Researcher: The target is a hemerythrin-like domain-containing protein from Burkholderiales.

Target sequence: MPLQFWLSKISSGATYMDALHQDAVKVLLHLSTAVDREFHEGYNLLLRKVERVFRAEEQWMEEISFPELPHHREQHAQLLRTLYHGQSHINKGDTQFGRNIVEKLLPEWLILHGSTMDSALSRQLRITTLAI

Starting minibinder: MSLSEKGPSSPLDELEAQLEALRRKNRIQNRALREIRRAGSREERERIAERAEREKREVDREYSRYISQ

Here is the predicted structure of the unmutated complex.
Amino acid sequence: MPLQFWLSKISSGATYMDALHQDAVKVLLHLSTAVDREFHEGYNLLLRKVERVFRAEEQWMEEISFPELPHHREQHAQLLRTLYHGQSHINKGDTQFGRNIVEKLLPEWLILHGSTMDSALSRQLRITTLAI
Amino acid sequence: MSLSEKGPSSPLDELEAQLEALRRKNRIQNRALREIRRAGSREERERIAERAEREKREVDREYSRYISQ
């Protein structure tokens, strides 16, 4: 029965994380067509949603004893530092700096970061199920 | 990887370096998956996977050295 609990926790956590990721992606898509005033507010909203996603992700990874959690925390921290850096530029009127982050860097980062997380999770699932 | 000899000067430089590290690891992983698909034994698949993990760790070590400058 412990394996079934663990698999259920992974499944329900993955569903919740998908919903949070989709919500953040919706904000990201709206930013691509926003005028500068709307972009400033949307960037701040995106930053809050990214913080929420990362916090939930890390908490879930703690609950399942994900072995690469420290590495994922560092990747999250680096992205957040960059988003805060961009926020400072937008506050000073350099909105294009923030647009470059959101349009050129963030989409590729999300894809590649998600791929490394999926790969690591699949390895952990295989190890756990084979141990039975 | 085209890292600057002077380490990063901003959070943006750090993220761009992390992104390049992620690209390199993705290429290593994709090559390993192709090799595993062709492998004839479980032991050969395990060796390929283990080598790929070592190569990805070296990419991470290179990134860590860059950030520490």

Modeller: All structures and outcomes here are computed predictions, with no binding measurements behind them.

Researcher: What does A49E do, in the binder's second helix?

Modeller: It is predicted to bind better and becomes the working design. Alanine has no steady contact, whereas the longer, negatively charged glutamate forms a salt bridge with the target's R126, the likely source of the gain.

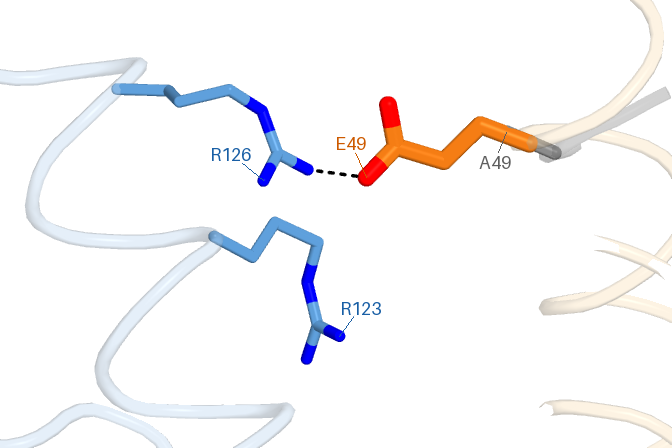
A49E near target R123 and R126, with the old side chain gray, the new one orange and target residues blue. Each close-up shows one of several predicted models, with close polar atoms joined by dashes; the description keeps to bonds found in a majority of the models.

Researcher: And P11Y with E53Y, one in each helix?

Modeller: That variant ranks far lower. In the first helix, P11 lies against target R81 and H85 and hydrogen-bonds to T82 through its backbone; tyrosine retains only H85. Y53 still touches target R123 but cannot keep glutamate's salt bridge. Either loss could matter.

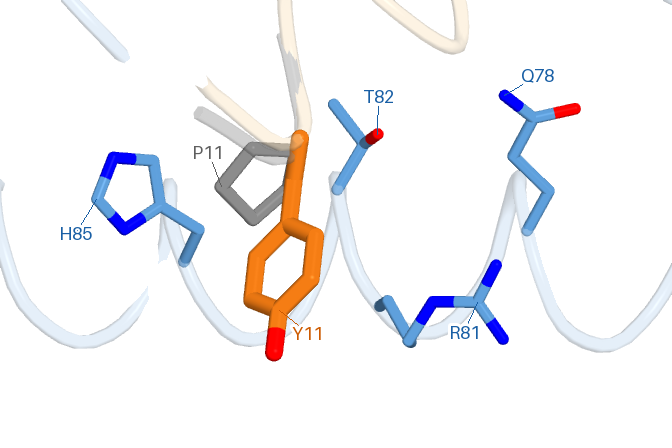
P11Y with target Q78, R81, T82 and H85.

Researcher: What about N26D and Q29N, further along the first helix?

Modeller: Together they are predicted to be neutral, so neither is kept. Aspartate preserves asparagine's contact with target L112 and hydrogen bond to S115. The shorter N29 hydrogen-bonds to target S119, which glutamine rests against. Similar polar groups seem to do similar jobs here.

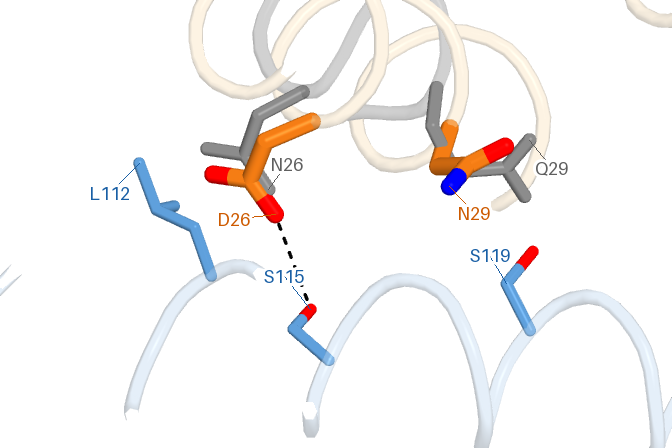
N26D and Q29N with target L112, S115 and S119.

Researcher: How do L12V and K56L fare?

Modeller: The pair is superior by the score, and both join the working design. Leucine touches target F97, while the branched valine meets both F97 and I101. In the second helix, K56L removes a positive charge near target R123, although binder E53 loses its bridge to that arginine. Better hydrophobic fit or less repulsion could explain the gain.

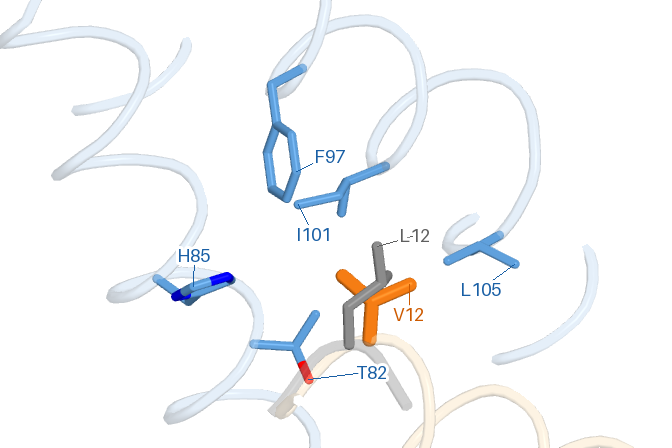
L12V with target T82, H85, F97, I101 and L105.

Researcher: What happens with N30Q?

Modeller: It ranks about level and is set aside. Asparagine has no lasting contact, and the longer glutamine only grazes target S115 and S119, apparently too lightly to matter.

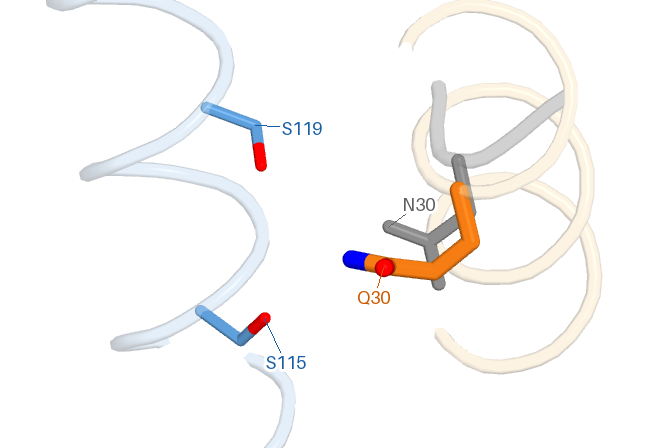
N30Q with target S115 and S119.

Researcher: Suppose the first helix takes L19R and R23Q.

Modeller: Predicted binding is much worse, and the binder sits differently. L19 lies against target E108 and W109; arginine instead touches K104 and L105 and forms a salt bridge with E108. Meanwhile, R23Q reduces the existing E108 bridge to a hydrogen bond and gives up target L112. Moving the charge apparently fails to compensate for the lost contacts, though the edits cannot be judged separately.

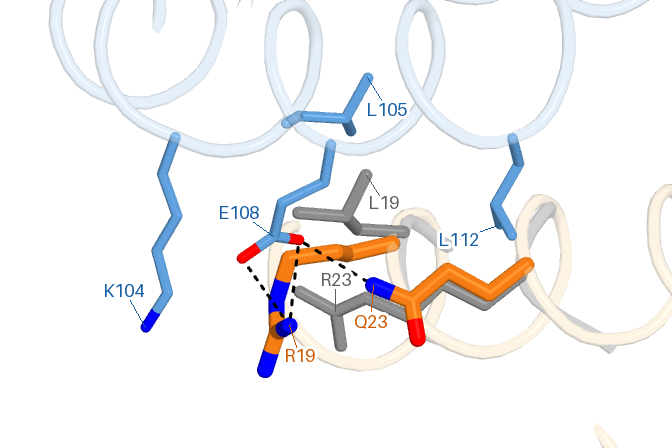
L19R and R23Q with target K104, L105, E108 and L112, the old binder overlaid on the new pose.

Researcher: And L15F together with E49H?

Modeller: These are predicted to be strongly deleterious. L15 nestles among target L79, T82, L105 and W109. Phenylalanine keeps those and adds Q78, but binder P11 no longer rests on T82, which may signal crowding. Histidine lacks the negative charge and loses the bridge to target R126, so both edits are suspects.

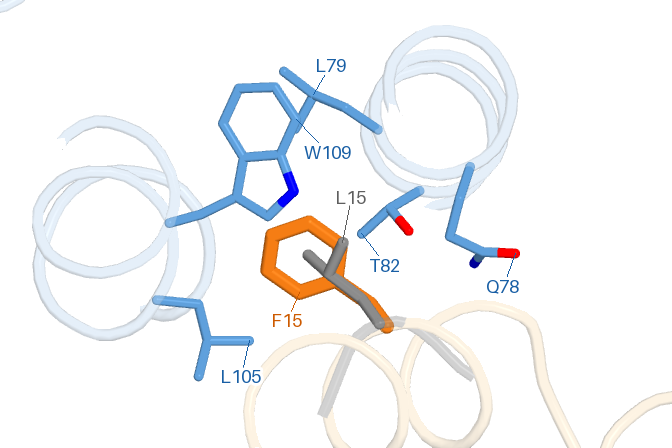
L15F with target Q78, L79, T82, L105 and W109.

Researcher: What does L22F do alone?

Modeller: It ranks lower. Leucine already contacts target W109, L112, H113 and T116. The ring adds Q75, but binder R23 and N26 both lose touch with L112. The extra bulk probably disturbs the neighbouring fit.

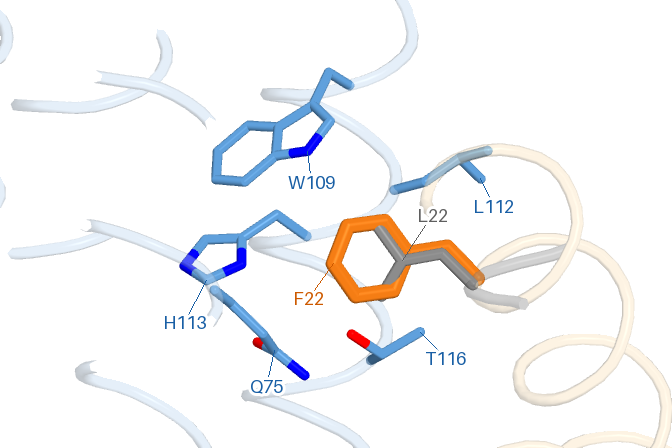
L22F with target Q75, W109, L112, H113 and T116.

Researcher: How about E14Q with D60F?

Modeller: That variant is inferior by the score. Q14 still touches target Q78, without glutamate's hydrogen bond. In the second helix, F60 stays against target H71 but cannot hydrogen-bond as aspartate does, and binder K25 also loses its bond to H71. These polar losses may account for the drop.

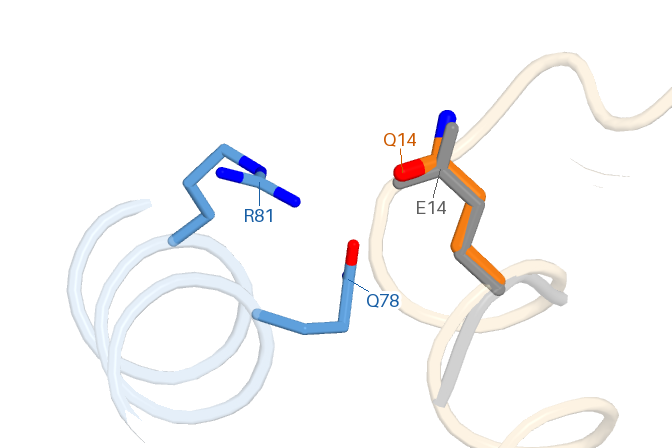
E14Q with target Q78 and R81.

Researcher: And E14V by itself?

Modeller: The predicted effect is neutral, and E14 stays. Valine also touches target Q78 without a hydrogen bond, while binder E53 regains its bridge to R123. The Q78 bond thus looks dispensable, which casts suspicion on D60F in the previous pair without proving it responsible.

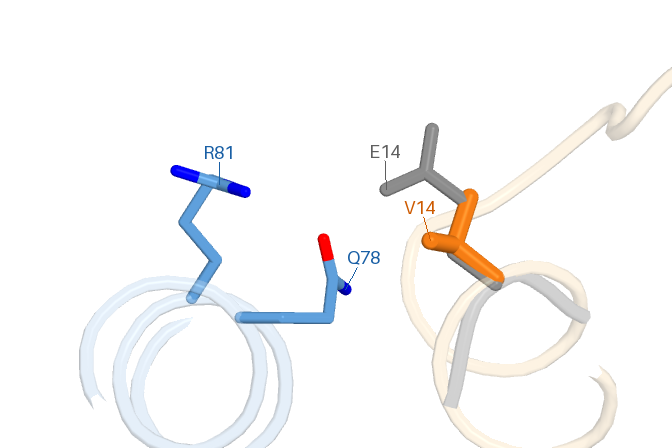
E14V with target Q78 and R81.

Researcher: What about Q18L, one turn along?

Modeller: It is predicted to bind worse. Glutamine lies against target Q75 and Q78 and hydrogen-bonds to W109; leucine keeps only Q75. Binder P11 and E14 also lose their bonds to Q78, though Y63 gains one. Q18's amide seems to support a polar network that a hydrocarbon cannot.

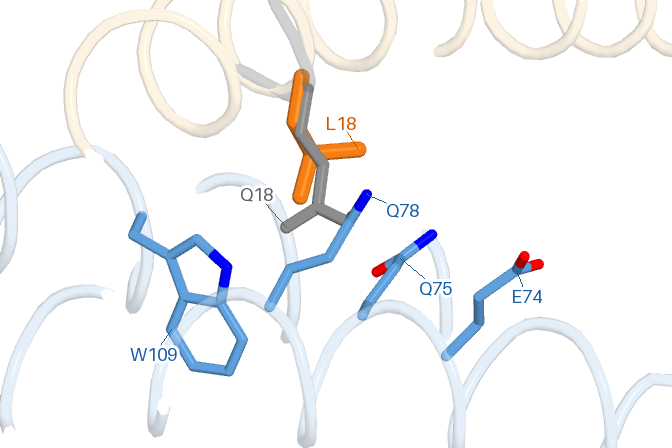
Q18L with target E74, Q75, Q78 and W109.

Researcher: What comes of L22N with Y63R?

Modeller: The pair ranks below the working design. Asparagine hydrogen-bonds to target Q75 and keeps L112, but abandons W109, H113 and T116. In the second helix, Y63 only brushes target Q78, whereas arginine forms a salt bridge with E74. The new polar links plausibly fail to repay leucine's lost packing.

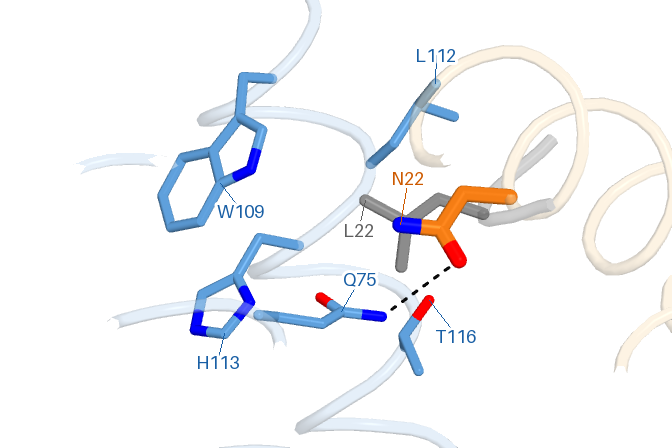
L22N with target Q75, W109, L112, H113 and T116.

Researcher: And E49Q with Y63W?

Modeller: This combination is predicted to be deleterious. Uncharged glutamine only skims target R126, losing the salt bridge and the contact with R123. Tryptophan swaps a faint contact with target Q78 for faint ones with H71 and E74. The result fits a preference for negative charge at 49, though Y63W may contribute.

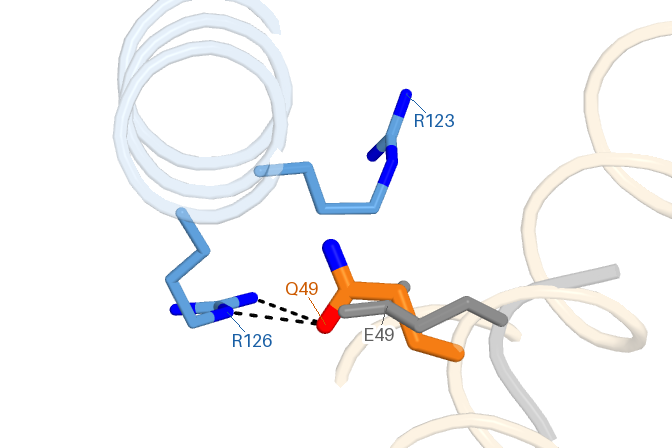
E49Q with target R123 and R126.

Researcher: How does L19I do alongside Q29N?

Modeller: The variant ranks higher, and both edits enter the working design. Isoleucine stays hydrophobic, keeping target E108 and W109 and adding L105. N29 remains against target S119 and hydrogen-bonds to R123, which binder E49 now bridges too. Q29N was neutral alongside N26D, but that different background leaves the credit here unresolved.

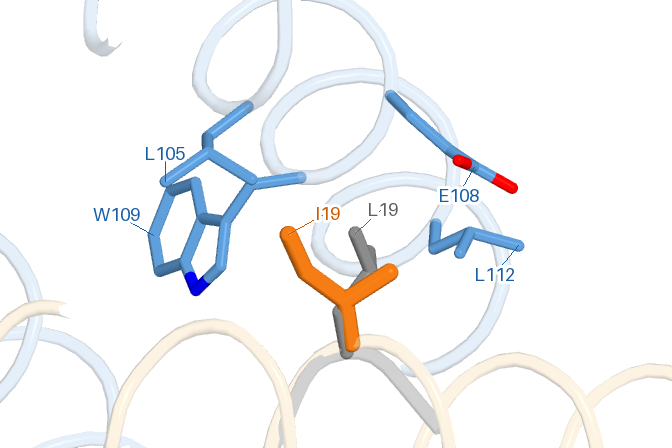
L19I with target L105, E108, W109 and L112.

Researcher: What about R23H and D60Y?

Modeller: They are far inferior by the score, and the binder shifts. Histidine touches target L112 but replaces arginine's salt bridge to E108 with a hydrogen bond. Tyrosine leans on target H71, which aspartate only grazes, and hydrogen-bonds to E74. Binder E49 also loses its R126 bridge. Lost charge pairing or added bulk could be responsible.

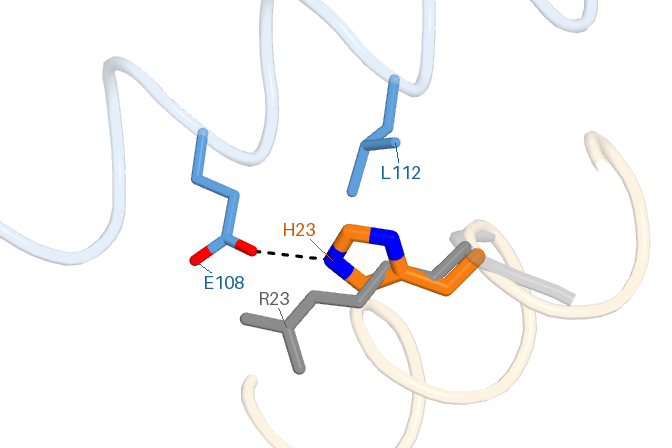
R23H with target E108 and L112.

Researcher: And R31E, in the first helix?

Modeller: Its rank is essentially unchanged, so it is not adopted. Neither side chain makes steady contact with the target, which probably explains why reversing the charge matters so little.

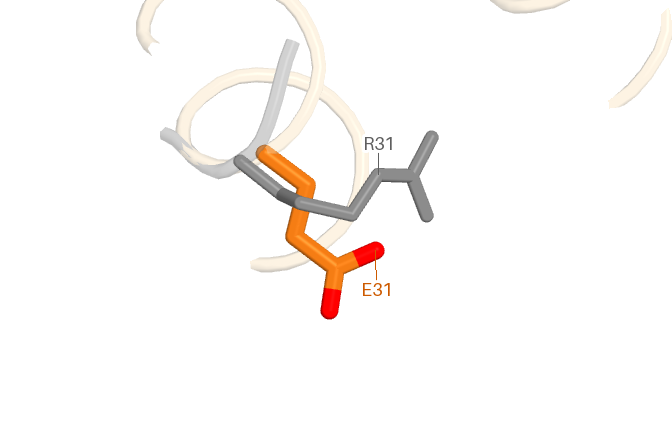
R31E, with no target residue close enough to be drawn.

Researcher: Which design is best overall?

Modeller: The one carrying L12V, L19I, Q29N, A49E and K56L. It ranks far above the start, with a confidently predicted interface.

Final sequence: MSLSEKGPSSPVDELEAQIEALRRKNRINNRALREIRRAGSREERERIEERAERELREVDREYSRYISQ

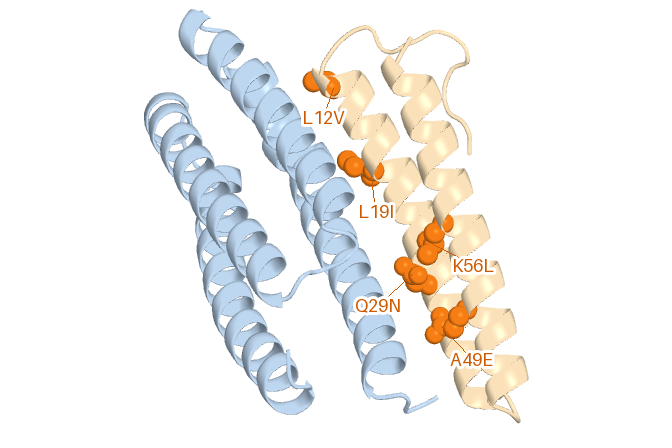
The final complex, with the target pale blue, the binder pale orange and side chains that differ from the start as orange spheres.

Researcher: What does this target want from a binder?

Modeller: The predictions favor a first helix with aliphatic side chains of modest size: V12 against target F97 and I101, L15 and I19 against L105 and W109, and L22 against L112 and T116. Around these, they favor P11 beside target T82 and H85, Q18 bonding to W109, and N29 reaching R123. Charges should be complementary, with binder R23 facing target E108, E49 facing R123 and R126, and perhaps no positive charge at 56. Binder positions 14, 30 and 31 tolerate some change.

The clearest things to avoid are leucine at 18 and phenylalanine at 22, each predicted to bind worse alone. Variants that replace R23 or E49, or put aromatic rings at 11, 15 or 60, also rank lower, but that evidence comes only from paired edits.